The target is a methyltransferase domain protein from Corynebacterium.

Target sequence: MLDVGAGTGKFTQLLCESPRFDQVYALDPSMDMLRTLVRFAPVPAWQATAEHTGCAAQLFDAVTCAQAWHWVDTKQASAELDRITTRDAQVLLVWNTLDVTVPWVHRLSRIMHSGDMLTQGFLPSVYKPWIITDQVHDRWEQELLPAQVHELTHTRSYWLRSNERIRARVTANLSWYLGEHLGYGSNDVVTLPYRLDGFVLSKIAQKLP

Starting binder sequence: MLSKRTLRALLIAIVVRLFLSDGDSKDSRVFKERNDDGRIVIIIIINGQRIKFTVPDDDDDDEDYVTEVVKRVEELLS

In silico complex, binder last:
């Protein structure tokens, strides 16, 4: 199976640890992420995109794309995944995001610049021959102290790429929002709701000529 | 073919993996409780953080599903 947009390999490792999957392969456009991935996942991995994998045709019976499908050209990626997969192949698309359908969480996400934007009733864009044949939608909660919400913010791309002035503004806004607006003291538990969205893609069965 | 239960178990494992830092899981544990609604809640504690999944009150075999999920999470934490 192929993990597309594998990043640092957290999902790739999970796939390798499962007895349900034989050989796992990984690709990501970022060489820096792949350098991290190969330290922790003993899999063949290479630099490529979902639109241009560099693979031969009909190699994979399964493809996964976790936290990455919203970055791809979905028409080109759908065609490339069709080319490299077998007739009965399945694709799994996965999102794990803050539940911005809850208004206070939506504002939190904007303050953190976390990029979580999935709406109620979200469906990924996919192109023939792919259709969504199954979906799983779940919710989970993370219990944090306000200081840990600040730590979570420091893991986001926006924070990591920001200068000290922008970081100070984000910190001030987050402190005000949690403490003054929402009323959390430093020992009060903040319960963050998340949504977990999985979509199984299958190829439309073709009629024989 | 992935069943809905297998897919949901895989997605829960993805969440657990996000909280595992570089192999450190000293104070990690997983267990089940029933909430006030009578639904089973899977509680996962990883590095002092508490994560909750409410098990759907679907038909039959909830006990088998929950046992499989707990076992899989225990394997990730070990």
């Amino acid at each position: 199976m192929l993990d597309v947009g594998a990043g640092t390999g957290k999902f790739t490792q999970l796939l390798c640890e499962s007895p349900r999957f034989d050989q796992v392969y990984a690709l990501d456009p970022s060489m820096d992420m792949l350098r991290t991935l190969v330290r922790f996942a003993p899999v063949p991995a290479w630099q490529a995109t979902a639109e241009h994998t560099g693979c031969a045709a009909q190699l994979f019976d399964a493809v996964t794309c976790a936290q990455a499908w919203h970055w791809v050209d979905t028409k080109q990626a759908s065609a490339e995944l069709d080319r490299i997969t077998t007739r009965d192949a399945q694709v799994l698309l996965v999102w794990n995001t803050l539940d911005v359908t809850v208004p206070w969480v939506h504002r939190l996400s904007r303050i953190m610049h976390s990029g979580d934007m999935l709406t109620q009733g979200f469906l990924p864009s996919v192109y023939k021959p792919w259709i969504i044949t199954d979906q799983v939608h779940d919710r989970w909660e993370q219990e944090l102290l306000p200081a840990q919400v600040h730590e979570l913010t420091h893991t986001r791309s926006y924070w990591l790429r920001s200068n000290e002035r922008i970081r100070a503004r984000v910190t001030a806004n987050l402190s005000w929002y949690l403490g003054e607006h929402l009323g959390y003291g430093s020992n009060d538990v903040v319960t963050l709701p998340y949504r977990l969205d999985g979509f199984v893609l299958s190829k439309i069965a073709q009629k024989l000529p | 073919m992935l069943s809905k239960r297998t897919l949901r178990a895989l997605l829960i494992a993805i969440v657990v993996r996000l909280f595992l830092s570089d192999g450190d899981s000293k104070d990690s544990r997983v267990f089940k409780e029933r909430n006030d609604d009578g639904r089973i809640v899977i509680i996962i504690i990883i590095n002092g953080q508490r994560i909750k999944f409410t098990v759907p009150d679907d038909d039959d075999d909830d006990e088998d599903y929950v046992t499989e999920v707990v076992k899989r999470v225990e394997e990730l934490l070990s």

All structures and outcomes here are computed predictions, not laboratory measurements.

## Round 1: I14->Y

Does the binder mutation I14->Y improve predicted binding to the target?

Prediction: Yes, a large improvement.

In the binder's first helix, I14 rests against target F11 and L14. Tyrosine keeps F11, gives up L14 and reaches target K10, A66 and V94, while binder L18 also meets K10. The larger ring probably fills space between the target's helix and strands that isoleucine leaves empty. This variant becomes the parent sequence, the basis for further mutations.

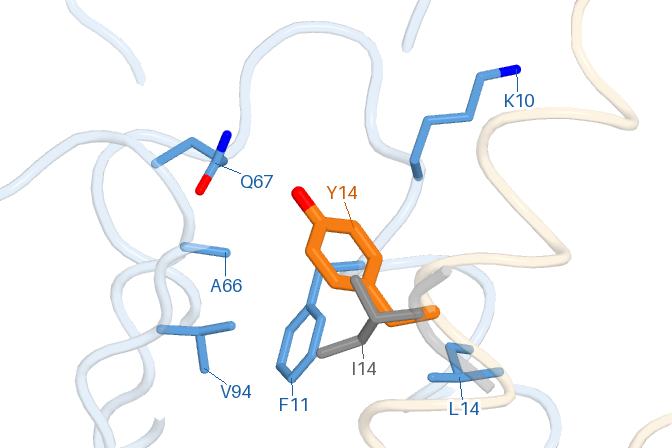
I14->Y near target K10, F11, A66 and V94, with the old side chain gray, the new one orange and target residues blue. The close-ups each come from a single predicted structure, whose polar contacts are dashed; the text follows the consensus of the predictions, so the two can differ.

## Round 2: R50->H

Is modelled binding worse or better with R50->H?

Prediction: Neither; it is essentially unchanged.

Position 50, in the binder's third strand, hydrogen-bonds backbone to backbone with target E143. Histidine preserves this and adds another hydrogen bond to E143, while binder R8 loses its salt bridge to target D138. The strand pairing may matter more than the side chain. The parent sequence stays.

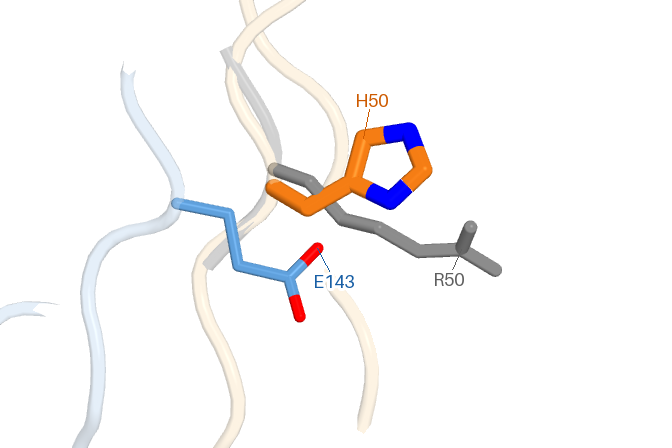
R50->H beside target E143.

## Round 3: T6->E and R17->M

Gain, loss or no change from T6->E with R17->M?

Prediction: A gain.

Both sit in the first helix. T6 only grazes target R20, whereas glutamate forms a salt bridge with it. M17 gives up arginine's salt bridge to target E17, but lies against target Q13 and L14 and makes a backbone hydrogen bond to K10. Charge pairing and nonpolar packing could each help, and this round cannot separate them. Both mutations enter the parent sequence.

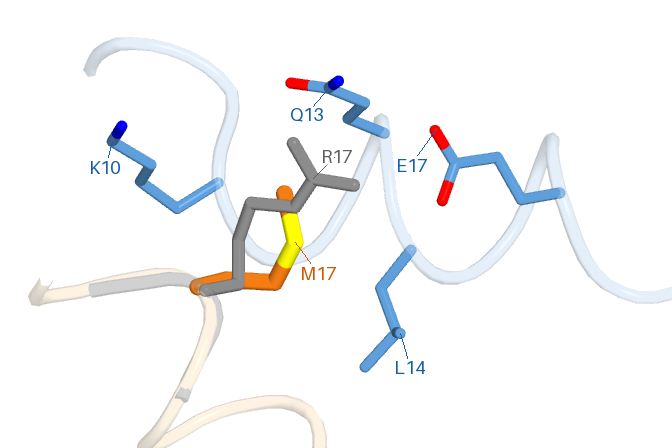
R17->M among target K10, Q13, L14 and E17.

## Round 4: K4->H, L11->M and V15->L

Would K4->H, L11->M and V15->L be worth keeping together?

Prediction: No, computed binding declines.

Along the first helix, H4 replaces a salt bridge to target D134 with a hydrogen bond. M11 retains target V94 and L196 and extends to D197 and G198. L15 keeps target W140 but loses L196. The larger side chain may fit poorly there, though any of the three could be responsible. None is kept.

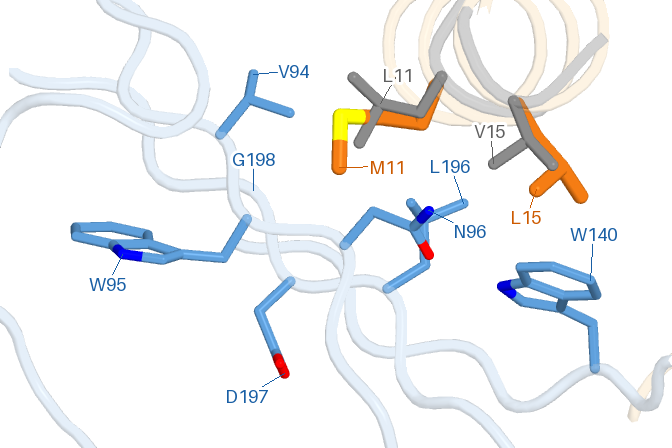
L11->M and V15->L near target V94, W140, L196, D197 and G198.

## Round 5: M1->F

Does M1->F lose or gain predicted affinity relative to the parent sequence?

Prediction: Neither gain nor loss.

At the binder's N-terminus, both residues make a backbone hydrogen bond to target R20 and touch Q90. Phenylalanine also reaches target A62 and L92, but extra packing at this loose end seems to count for little. M1 stays.

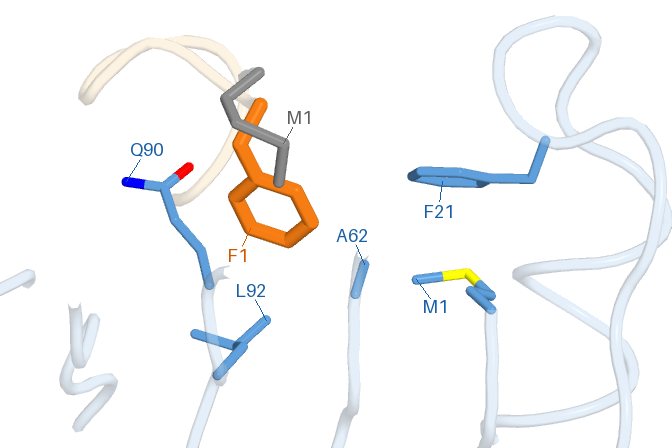
M1->F near target A62, Q90 and L92.

## Round 6: Y14->I

Does Y14->I represent an improvement in modelled binding?

Prediction: No, a large regression.

Isoleucine holds on to target F11 but loses tyrosine's contacts with K10, A66, Q67 and V94. Binder L18 also leaves target K10. This mirrors round 1 and supports the idea that the site needs the ring's reach. Y14 stays.

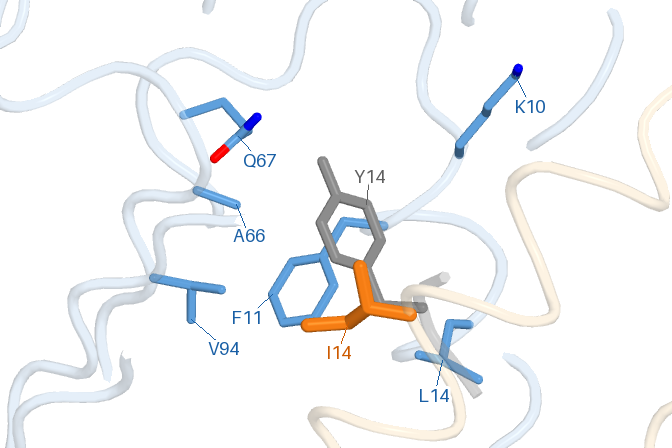
Y14->I among target K10, F11, A66, Q67 and V94.

## Round 7: K4->R, Y14->I and Q49->N

Is predicted binding worse or better with K4->R, Y14->I and Q49->N?

Prediction: Worse.

R4 maintains the salt bridge to target D134 but leaves V136, and N49, in the third strand, still hydrogen-bonds to target Q142. I14 touches target F11 and V94 but misses K10, A66 and Q67. Given round 6, removing tyrosine is the likeliest cause. All three are dropped.

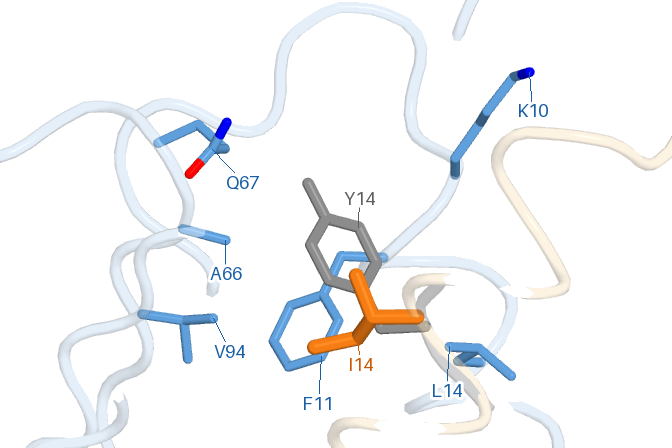
Y14->I with target K10, F11, A66, Q67 and V94.

## Round 8: L20->I and I51->V

Gain, loss or no change from L20->I with I51->V?

Prediction: No appreciable change.

In the loop after the first helix, I20 keeps leucine's backbone hydrogen bond to target K10. In the third strand, the smaller V51 still leans on target W140. These conservative swaps preserve the existing contacts, and the parent sequence stands.

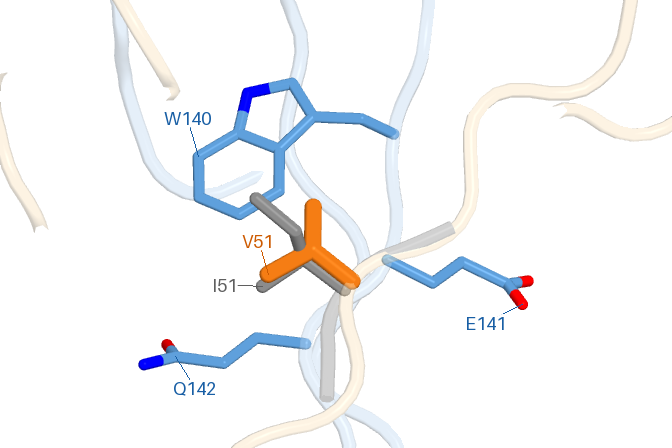
I51->V beside target W140, E141 and Q142.

## Round 9: I51->L and F53->E

If I51->L and F53->E were adopted, would they be worth keeping?

Prediction: Not especially; computed binding barely changes.

L51 touches target Q142 as well as W140. Further along the strand, E53 gives up phenylalanine's contact with W140 and brings a negative charge close to target D138. That looks unfavorable, so either the position is tolerant or L51 compensates. The pair is not adopted.

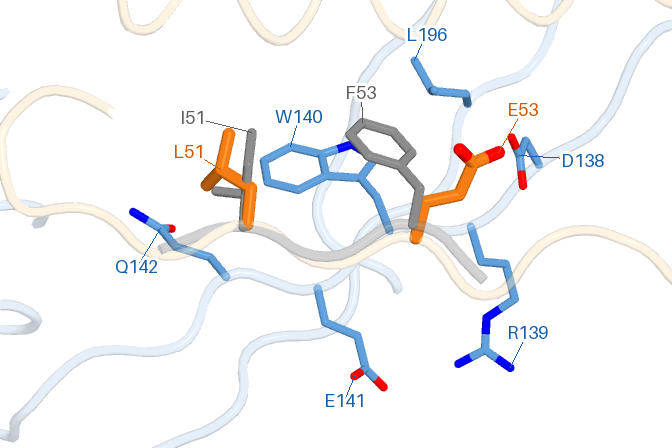
F53->E and I51->L near target D138, W140 and Q142.

## Round 10: E6->Q

Does E6->Q lose or gain modelled affinity?

Prediction: Neither; it stays about level.

Neutral glutamine loses the salt bridge and hardly reaches target R20, while binder R8 regains its bridge to target D138. The R20 bridge thus appears dispensable, which hints that M17 contributes more to the gain in round 3. E6 remains.

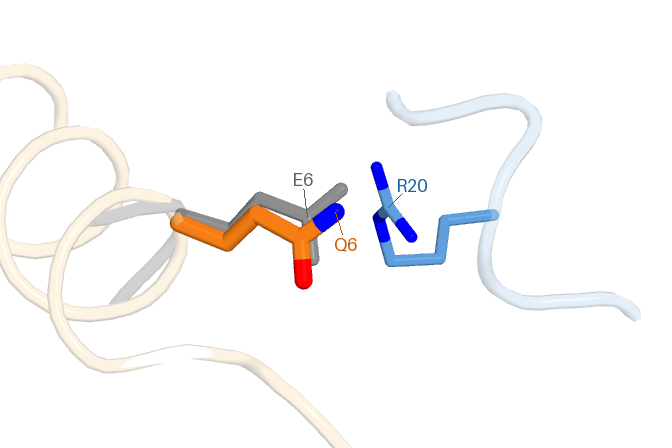
E6->Q beside target R20.

## Round 11: E6->D, L20->K and I51->L

Do E6->D, L20->K and I51->L together improve predicted binding?

Prediction: Yes, an improvement.

The shorter D6 still pairs with target R20. K20 loses the backbone hydrogen bond to target K10 and only brushes it, while L51 adds target Q142 to its W140 contact. Elsewhere, binder R8 bridges to target D138 and binder L18 meets target N96. No single mutation can take the credit, and all three join the parent sequence.

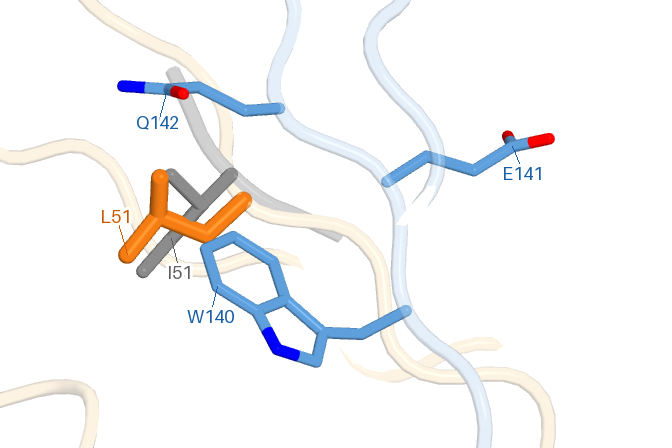
I51->L against target W140, E141 and Q142.

## Round 12: D6->E, F31->Y and V70->I

Is computed binding worse or better with D6->E, F31->Y and V70->I?

Prediction: Neither; it is much the same.

Either acid at position 6 forms the salt bridge to target R20. Binder positions 31, in the first strand, and 70, in the second helix, make no lasting target contact before or after. The parent sequence is retained.

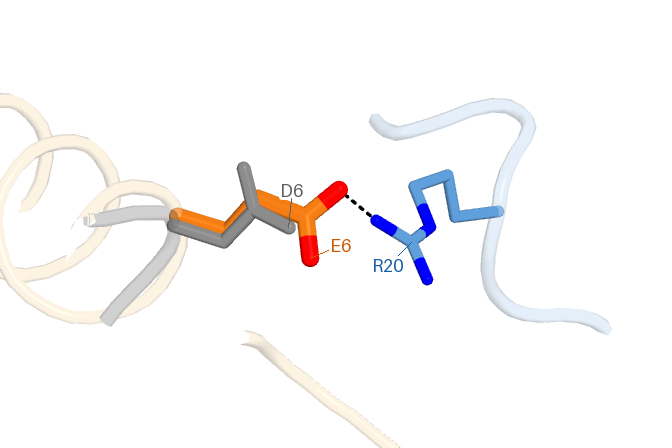
D6->E beside target R20.

## Round 13: D6->E and V15->A

Gain, loss or no change from D6->E with V15->A?

Prediction: A loss.

E6 preserves the bridge to target R20, and binder K4 loses its packing against target D134. A15 still touches target W140 and L196, but offers them less nonpolar surface. Since D6->E appears tolerated in round 12, alanine is the stronger suspect. Neither is kept.

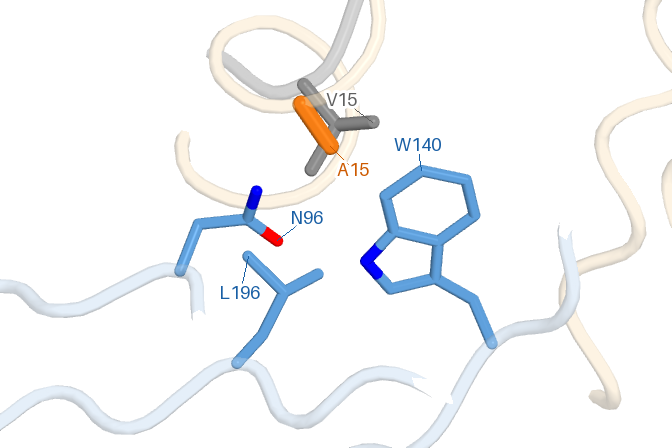
V15->A near target N96, W140 and L196.

## Round 14: L7->E and D22->Q

Would L7->E and D22->Q be worth adopting?

Prediction: No, modelled binding declines sharply.

In the parent sequence, L7 of the first helix nestles against target L92 and V136, while loop residue D22 only skims target K10 and F40. The variant cannot be placed reliably on the target, so its contacts are unknown. A charge forced into L7's hydrophobic site is the likely problem, although it is not tested alone. Both are discarded.

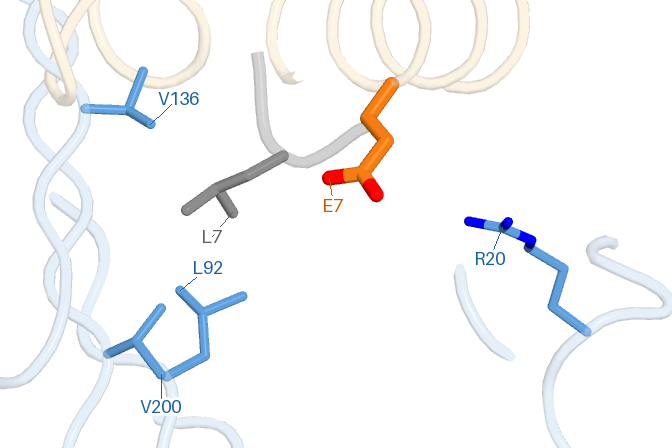
L7->E near target R20, L92, V136 and V200, with the variant overlaid on the parent sequence's pose.

## Round 15: M17->R, K26->D and V69->T

Does the variant with M17->R, K26->D and V69->T lose or gain predicted affinity?

Prediction: It loses affinity.

R17 restores the salt bridge to target E17 and keeps K10 and Q13, but loses methionine's contact with target L14. Binder positions 26, in a loop, and 69, in the second helix, have no persistent target contact, though they could affect the fold. Together with round 3, this suggests that nonpolar packing suits position 17 better than a charge pair. The parent sequence stays.

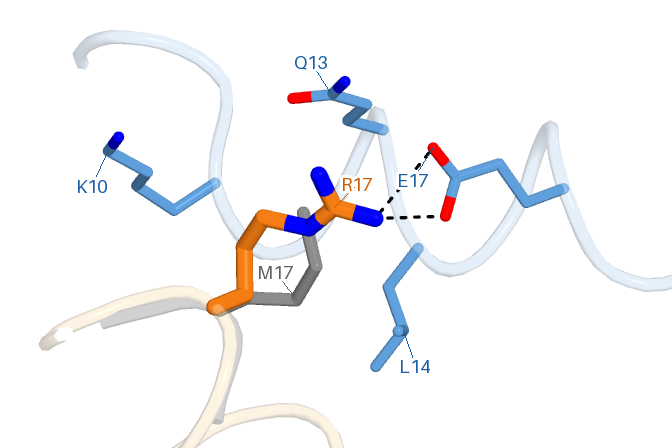
M17->R among target K10, Q13, L14 and E17.

## Round 16: V15->A

Does V15->A alone improve computed binding?

Prediction: No, a regression.

Alanine touches target W140 and L196 just as valine does, so the contact partners do not explain the decline. It presumably fills the space less well. Since leucine also appears in a losing variant, valine may be about the size this site accommodates. V15 stays.

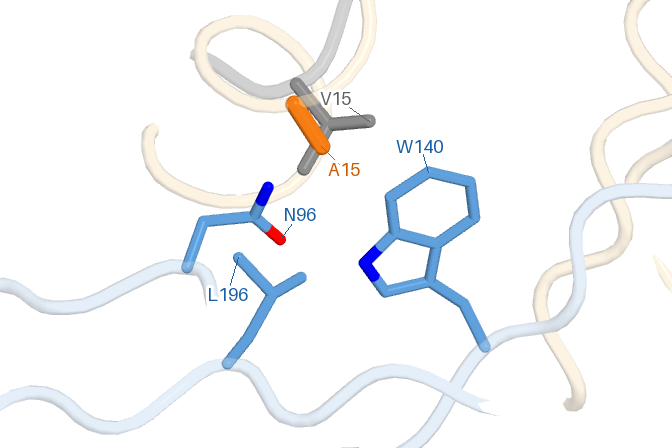
V15->A beside target N96, W140 and L196.

## Round 17: L10->I and V15->A

Is modelled binding worse or better with L10->I and V15->A?

Prediction: Worse.

In the first helix, I10 keeps target F11 but loses L14, and A15 now touches target W140 without L196. V15->A is detrimental alone, so the effect of isoleucine remains uncertain. Neither is adopted.

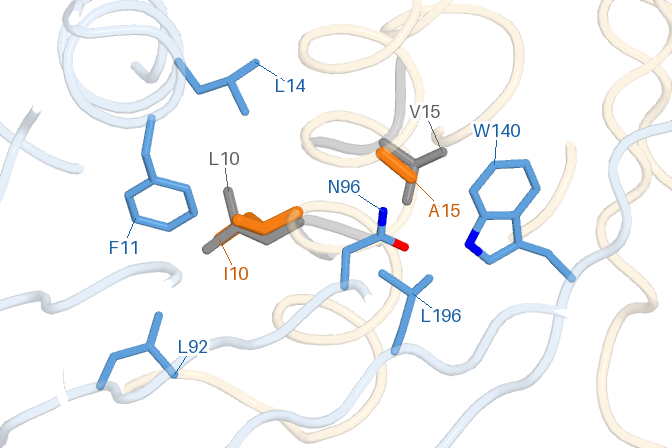
V15->A and L10->I near target F11, L14, W140 and L196.

## What the predictions favor

The best design is the parent sequence from round 11, carrying T6->D, I14->Y, R17->M, L20->K and I51->L. Its interface is modelled with confidence, and its predicted binding is far better than the starting binder's.

Final binder sequence: MLSKRDLRALLIAYVVMLFKSDGDSKDSRVFKERNDDGRIVIIIIINGQRLKFTVPDDDDDDEDYVTEVVKRVEELLS

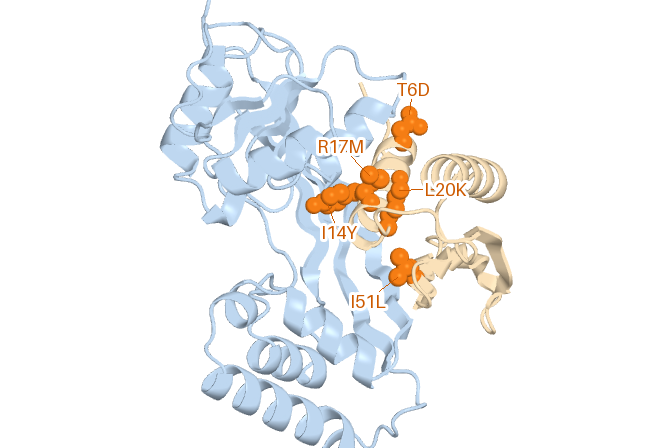
The whole final complex, with the target pale blue, the binder pale orange and side chains that differ from the start as orange spheres.

The predictions favor a first helix that fits closely against the target's nonpolar surface. The clearest preference is for tyrosine at binder position 14, spanning target K10, F11, A66, Q67 and V94, followed by valine at 15 against target W140 and L196. Less directly supported are leucine at 7 against target L92 and V136, and methionine at 17 against target L14. Binder L10, L11, L18 and F19 complete this hydrophobic face.

Beside the helix, binder R50 and K52 pair through their backbones with target E143 and E141, while binder L51 and F53 cover target W140. Binder K4, D6 and R8 supply charges complementary to target D134, R20 and D138, although the bridge from position 6 seems optional.

The predictions argue against isoleucine at 14 and alanine at 15 and, more tentatively, against a charge at 7 or giving up the packing at 17 for a salt bridge.